# Tuning a nanobody against a phage AAA domain protein

Our target is the ATPase dynein-related AAA domain-containing protein from unclassified Caudoviricetes.

Here is its sequence: MKEKILIIGRPGTGKTDLANVLAELMNYNLVEEVPSAQWLFVNAKPRTVYVSNSITRAEATVYLKDFTVIAVSNL

And here is the starting nanobody, numbered sequentially rather than by an antibody scheme: QWQLVESGGGLVQAGGSLRLSCTASGFTLSSRSTGWYRQTAGNEREWVAFIWGDGDINYADSVKGRFTISRDNAKNTVYLQMNSLKPEDTAVYYCATIIRRSGLYKLYWGQGTPVTVSS

All the structures and binding effects we discuss are computed, not measured.

## Step 1: R100L

We begin in the binder's CDR3 with R100L, and the substitution is predicted to be deleterious. Leucine removes arginine's positive charge and side-chain hydrogen-bond donors. Neither design settles into a reliable pose on the target, so contacts cannot tell us which loss matters. The starting sequence remains our template, the best design so far, on which the next step builds.

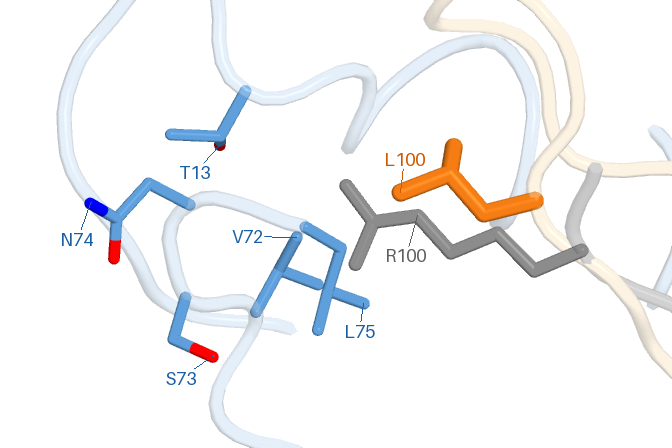
R100L is shown with target T13, V72, S73, N74 and L75, with the old side chain in gray, the new one in orange and target residues in blue. Throughout, dashed lines are the polar contacts of just the one model drawn; the text counts only contacts that most of the models share.

## Step 2: R100K, Y105R and K106S

With R100K, Y105R and K106S together in CDR3, predicted binding is weaker. Lysine keeps the charge at 100, while position 105 trades an aromatic ring for a positive charge and 106 becomes small and neutral. The pose is still uncertain, and we cannot divide the blame.

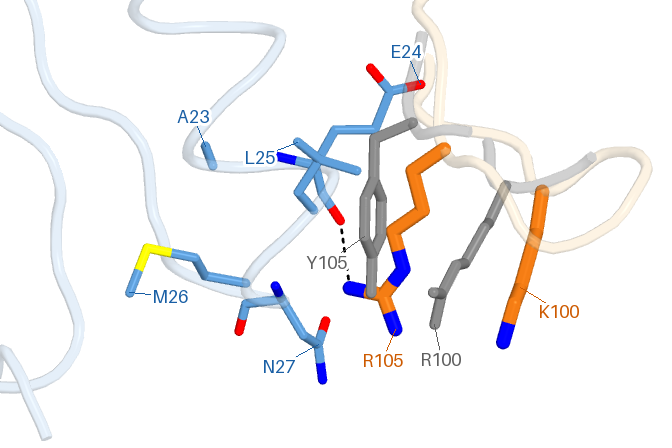
Y105R and R100K appear with target A23 through N27, the old binder overlaid on the new pose.

## Step 3: D56L and I57L

In CDR2, the pair D56L and I57L is computed to be unfavorable. The first replaces a carboxylate with a hydrocarbon, and the second only moves a side-chain branch. The charge loss is the bigger chemical change, but we have no dependable contacts to tie it to the result.

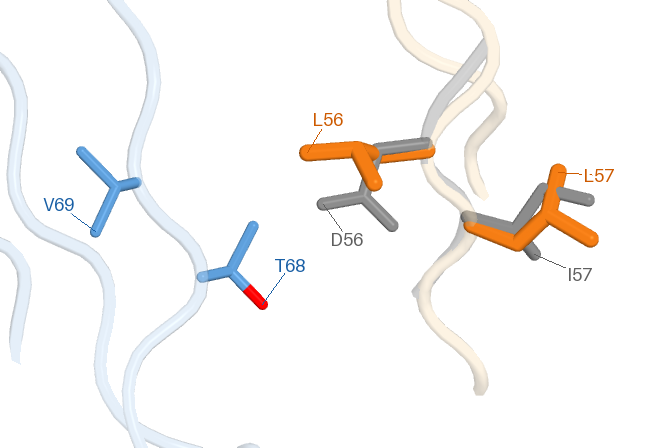
D56L and I57L appear with target T68 and V69, the old binder overlaid on the new pose.

## Step 4: N58D and R100Y

Combining N58D in CDR2 with R100Y in CDR3 weakens predicted binding. An amide becomes an acid and an arginine becomes a neutral aromatic, so both make the binder more negative. Without a trustworthy pose, we cannot say whether charge is the cause.

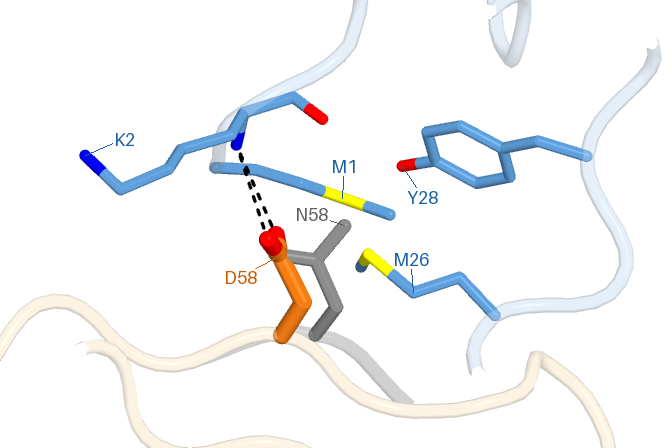
N58D is shown with target M1, K2, M26 and Y28.

## Step 5: N58L and Y105F

Next come N58L and Y105F, which together are predicted to be deleterious. Each roughly preserves size while removing a hydrogen-bonding group, an amide in CDR2 and a hydroxyl in CDR3. The binder's placement is too doubtful to identify partners for either group.

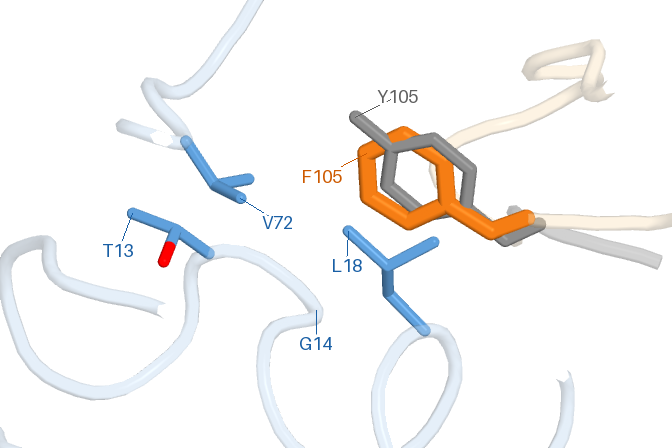
Y105F is shown with target T13, G14, L18 and V72.

## Step 6: D54K and Y105L

For D54K with Y105L, the computed effect is unfavorable. This step reverses a charge in CDR2 and swaps a flat ring in CDR3 for a smaller, branched side chain. Again, no convincing complex emerges to explain the loss.

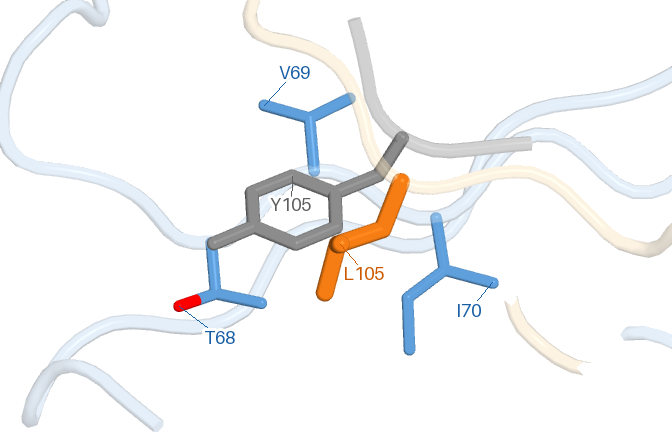
Y105L appears with target T68, V69 and I70, the old binder overlaid on the new pose.

## Step 7: N58Q

On its own, N58Q is predicted to be neutral. It does, however, give us a pose we can read. Binder Q58 rests against target M1 and K2, and hydrogen-bonds to the K2 backbone and to Y28. Glutamine carries the same amide as asparagine, one methylene farther out, and that reach may bring these partners into range. With no clear gain, the template stays as it is.

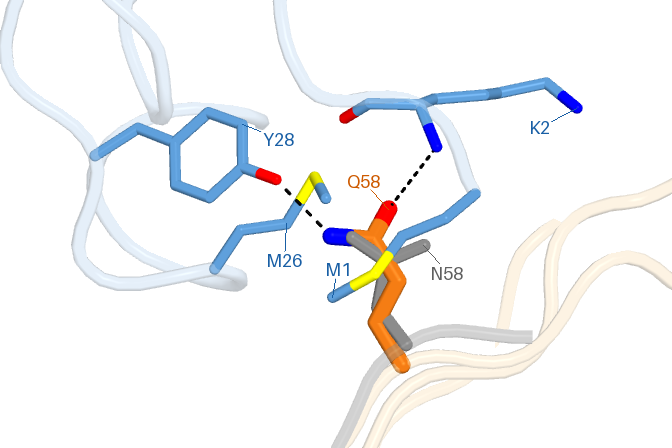
N58Q is shown with target M1, K2, M26 and Y28.

## Step 8: W52Y, R100E and L107F

Predicted binding is weaker when we combine W52Y, R100E and L107F. CDR2 gets a smaller aromatic side chain, while CDR3 gets a charge reversal and extra bulk at 107. Neither this variant nor the template is placed with confidence, so the cause stays open.

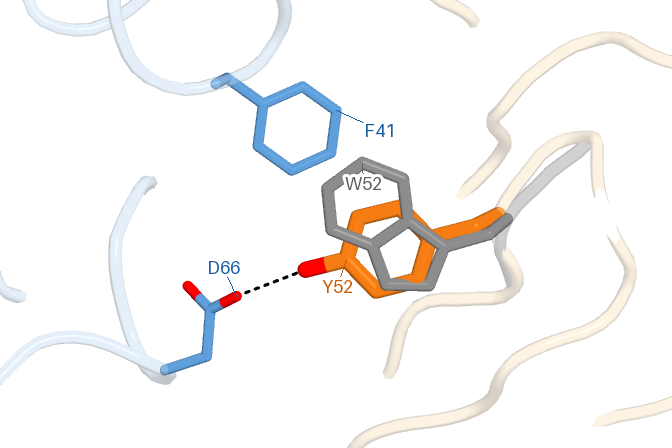
W52Y appears with target F41 and D66, the old binder overlaid on the new pose.

## Step 9: D56I and R100W

The substitutions D56I and R100W are computed to be unfavorable as a pair. Both exchange a charged loop residue for a hydrophobic one. Such side chains generally help only where they meet a complementary surface, and the unresolved pose offers no evidence of one.

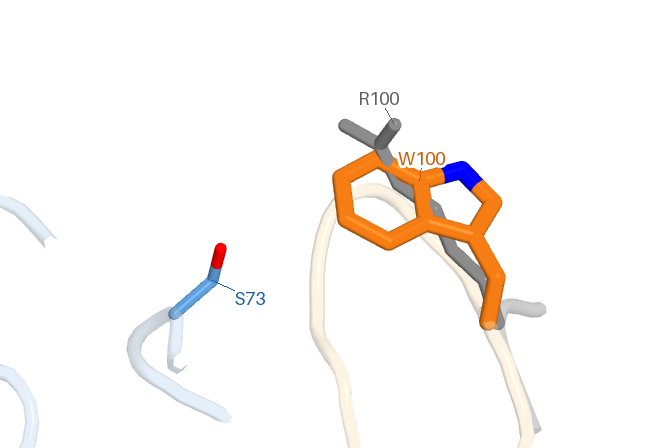
R100W appears with target S73, the old binder overlaid on the new pose.

## Step 10: W52Y

Now we see W52Y alone, and it is predicted to be deleterious. Replacing the indole with a smaller, hydroxyl-tipped ring therefore carries a cost even without its companions from step 8. There are no reliable contacts to show why.

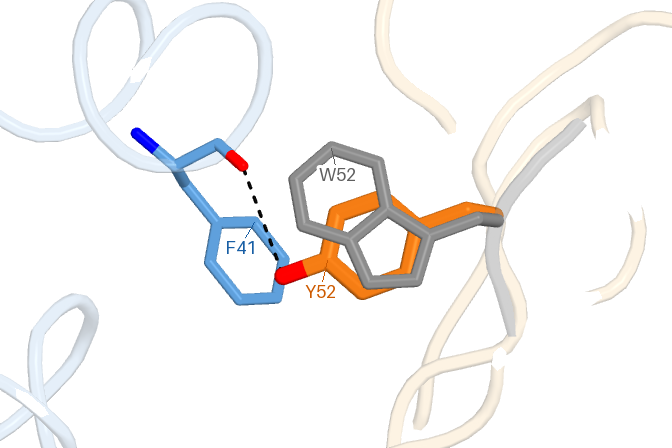
W52Y appears with target F41, the old binder overlaid on the new pose.

## Step 11: S33I, N58Q and G103T

With S33I, N58Q and G103T, one in each CDR, predicted binding is stronger. Where the template has no settled pose, this design puts binder I33 against the target's helical L22 and L25, a natural match of aliphatic side chains. Binder Q58 again meets target M1 and K2, with hydrogen bonds to the K2 backbone and Y28. Binder T103 only grazes target G12, T13, G14 and D17.

Since N58Q alone makes little difference, the gain seems to need at least one of the other two. The packing of I33 is a plausible contributor, but nothing isolates it. All three substitutions enter the template.

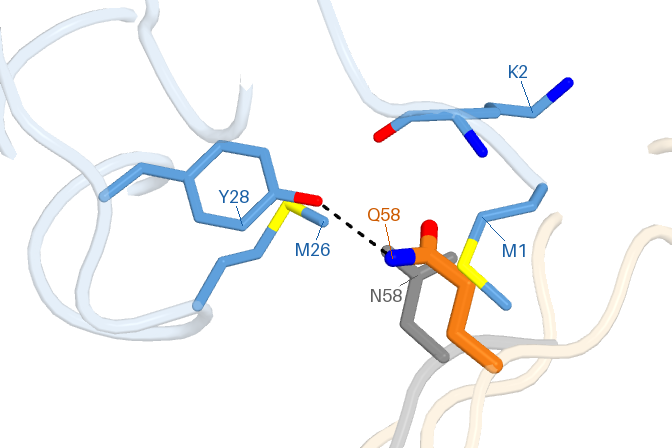
N58Q is drawn beside target M1, K2, M26 and Y28.

## Step 12: Q58W and L104R

Introducing Q58W and L104R leaves predicted binding about the same. Tryptophan at 58 gives up glutamine's hydrogen bonds to the target's K2 backbone and Y28. Instead, it spreads across target K2, I5, M26, Y28 and T68, and hydrogen-bonds to T68. In CDR3, position 104 merely brushes target D17 with either side chain.

Elsewhere, binder W47 gains target M26, W52 shifts from target K2 to I70, and the Y105 backbone bonds to target D17. Against that, binder I33 loses target L25, and D54 loses its salt bridge to target K2. The gains and losses appear to cancel, and we keep the template.

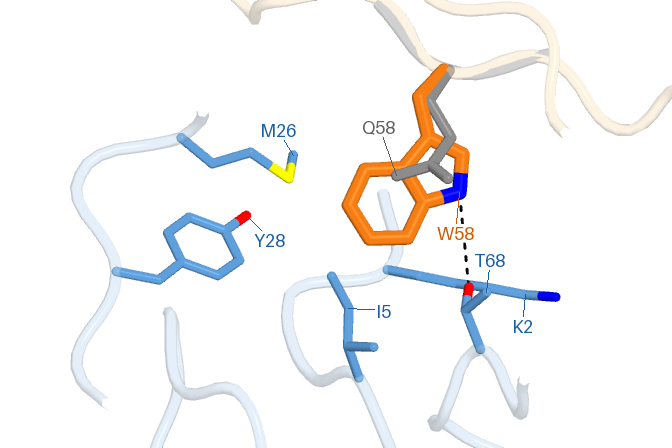
Q58W appears with target K2, I5, M26, Y28 and T68, the old binder overlaid on the new pose.

## Step 13: W52F

The single substitution W52F is computed to be strongly favorable. In the template, this CDR2 tryptophan lies against target K2, I5, L22 and M26. Phenylalanine keeps I5 and M26 but exchanges the others for T68 and I70 on a target strand.

The surroundings adjust too. Binder framework residue W47 now presses on target L25 and M26 and hydrogen-bonds to the M26 backbone. Binder I33 loses its contact with target L25, Y37 its bond to the L25 backbone, and D54 its salt bridge to target K2.

A compact, nonpolar ring probably seats better between helix and strand. Size alone is unlikely to explain it, because tyrosine is predicted to be deleterious here. Its hydroxyl may suit this largely hydrophobic patch poorly, although that comparison uses an earlier template. We carry F52 forward.

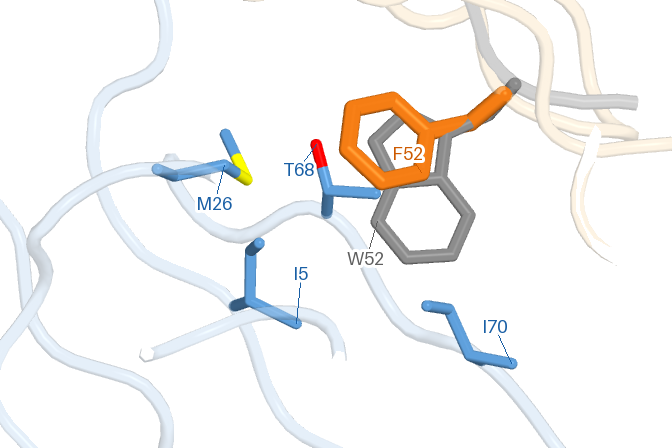
W52F appears with target I5, M26, T68 and I70, the old binder overlaid on the new pose.

## Step 14: D54F, T103H and Y105I

Taken together, D54F, T103H and Y105I make predicted binding much weaker. Binder T103 in the template sits snugly on target T13 and G14, whereas histidine only skims G12, G14 and D17. Binder Y105 covers target G14, D17 and L18; isoleucine loses G14, along with the hydrogen bond from its own backbone to D17. Position 54 is marginal either way, passing from target V69 to R57 and N74.

Binder R100 also switches its hydrogen bond from the backbone of target S73 to that of V72. Binder I33 gains target I70 and L75, while F50 loses target L22 and Y59 loses target M1. This suggests that a poorer fit at the target's glycine-rich loop shifts the interface, but we cannot single out one substitution. None is kept.

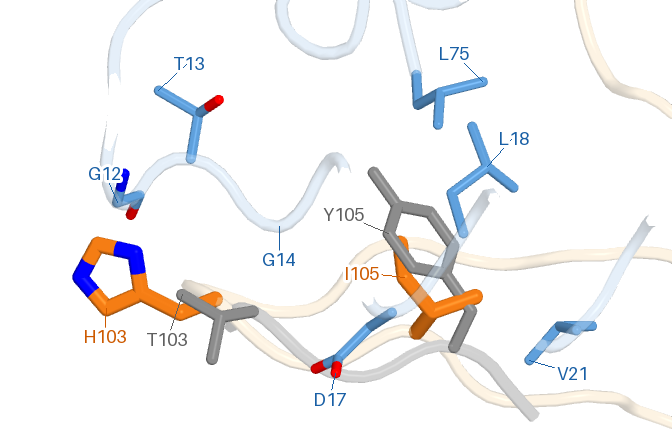
Y105I and T103H are shown with target G12, T13, G14, D17, L18, V21 and L75.

## Step 15: Q58E

Back in CDR2, Q58E is predicted to be strongly deleterious. In the current template, Q58 nestles among target K2, E3, I5 and M26, and hydrogen-bonds to Y28, T68 and the K4 backbone. E58 keeps contact with K2 and M26, but bonds to the K2 and E3 backbones instead. Binder W47 also comes away from target Y28.

The two side chains have almost the same shape, so the likely cause is chemical. Glutamate's carboxylate cannot donate hydrogen bonds as the amide does, and it brings a negative charge near target E3. Q58 stays.

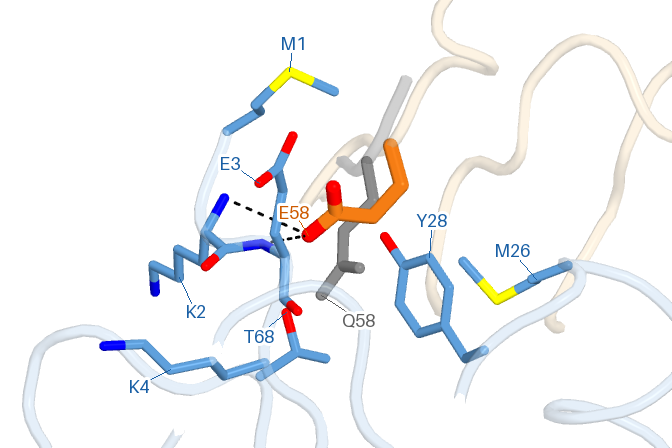
Q58E is shown with target M1 through K4, M26, Y28 and T68.

## Step 16: Y59N and L107A

The pairing of Y59N in CDR2 and L107A in CDR3 is predicted to be beneficial. Binder Y59 leans on target M1, which asparagine hardly reaches, while alanine at 107 preserves leucine's contact with target L25. Binder W47 loses target L25, and L104 loses target D17.

These thinner contacts do not explain the gain. Smaller side chains might relieve crowding, but that is conjecture, and neither is tested alone. Both join the template.

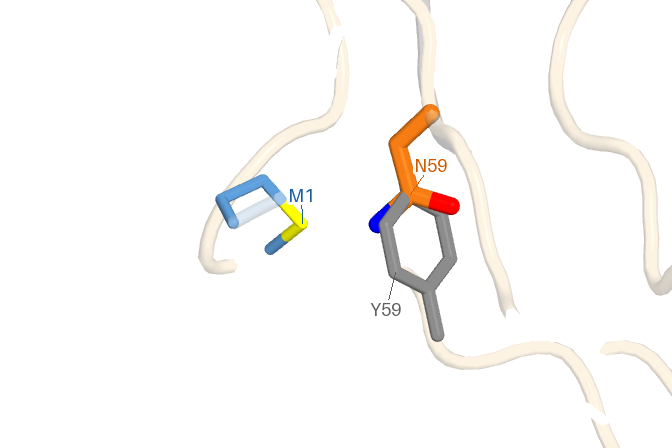
Y59N is shown with target M1.

## Step 17: D56I

With D56I alone, predicted binding is far weaker. This CDR2 aspartate lies against target K2 and T68, forming a salt bridge with the lysine and a hydrogen bond with the threonine. An isoleucine side chain can make neither, and it retains only a glancing contact with T68.

Nearby, binder Q58 loses target I5 and its bond to the K4 backbone. A new contact between binder I98 and target V21 evidently fails to compensate. We can infer that D56 both anchors the loop and helps position Q58, and it stays in the template.

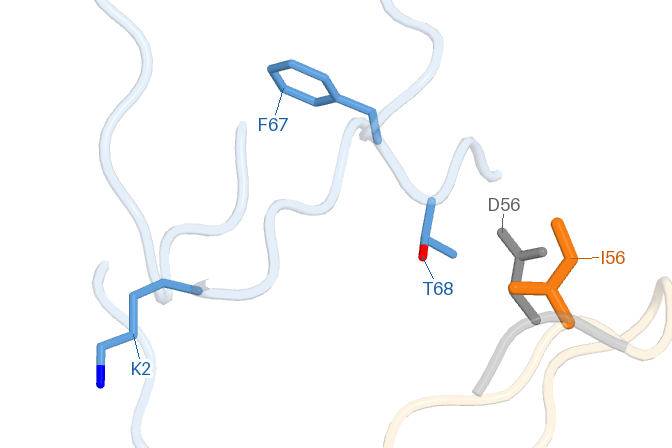
D56I is shown with target K2, F67 and T68.

## The design with S33I, W52F, N58Q, Y59N, G103T and L107A

Our best design is the template from step 16. Its predicted binding is far stronger than that of the starting nanobody, and its interface is modelled with confidence.

Here is its sequence: QWQLVESGGGLVQAGGSLRLSCTASGFTLSSRITGWYRQTAGNEREWVAFIFGDGDIQNADSVKGRFTISRDNAKNTVYLQMNSLKPEDTAVYYCATIIRRSTLYKAYWGQGTPVTVSS

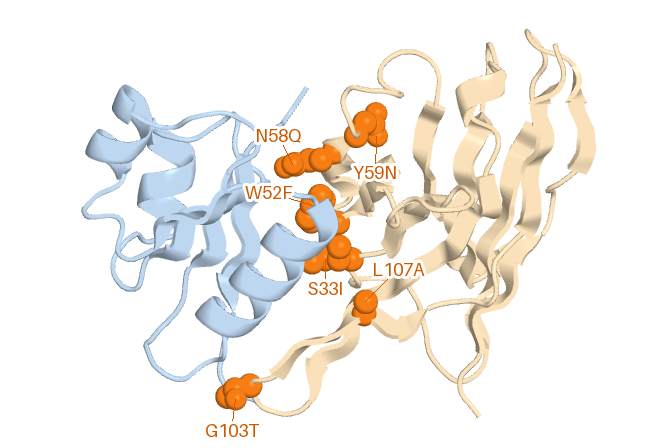
The whole final complex is shown with the target in pale blue, the binder in pale orange and the side chains that differ from the start as orange spheres.

So what does this target want from a binder? The predictions favor nonpolar cover for target I5, L22, L25, M26 and I70. Phenylalanine at binder position 52 has the clearest support, joined in the model by I33, W47, F50 and a small A107, while Y37 bonds to the target's L25 backbone.

Beside that patch, they favor specific polar groups: aspartate at binder 56 for target K2 and T68, and neutral glutamine at 58 for target Y28, T68 and the K4 backbone. Binder framework residues D61 and K64 add salt bridges to target R47 and E3, respectively, although D61 also sits near the like-charged E3.

In CDR3, they favor arginine at 100, which bonds to the backbones of target T13 and S73. Threonine at 103 and tyrosine at 105 fit along the target's glycine-rich loop and adjoining helix, though the evidence for those two comes only from combined substitutions.

The predictions argue most directly against isoleucine at 56 and glutamate at 58 and, in the starting background, against tyrosine at 52 and leucine at 100. They favor a binder that fits the hydrophobic patch closely while keeping the polar anchors around it.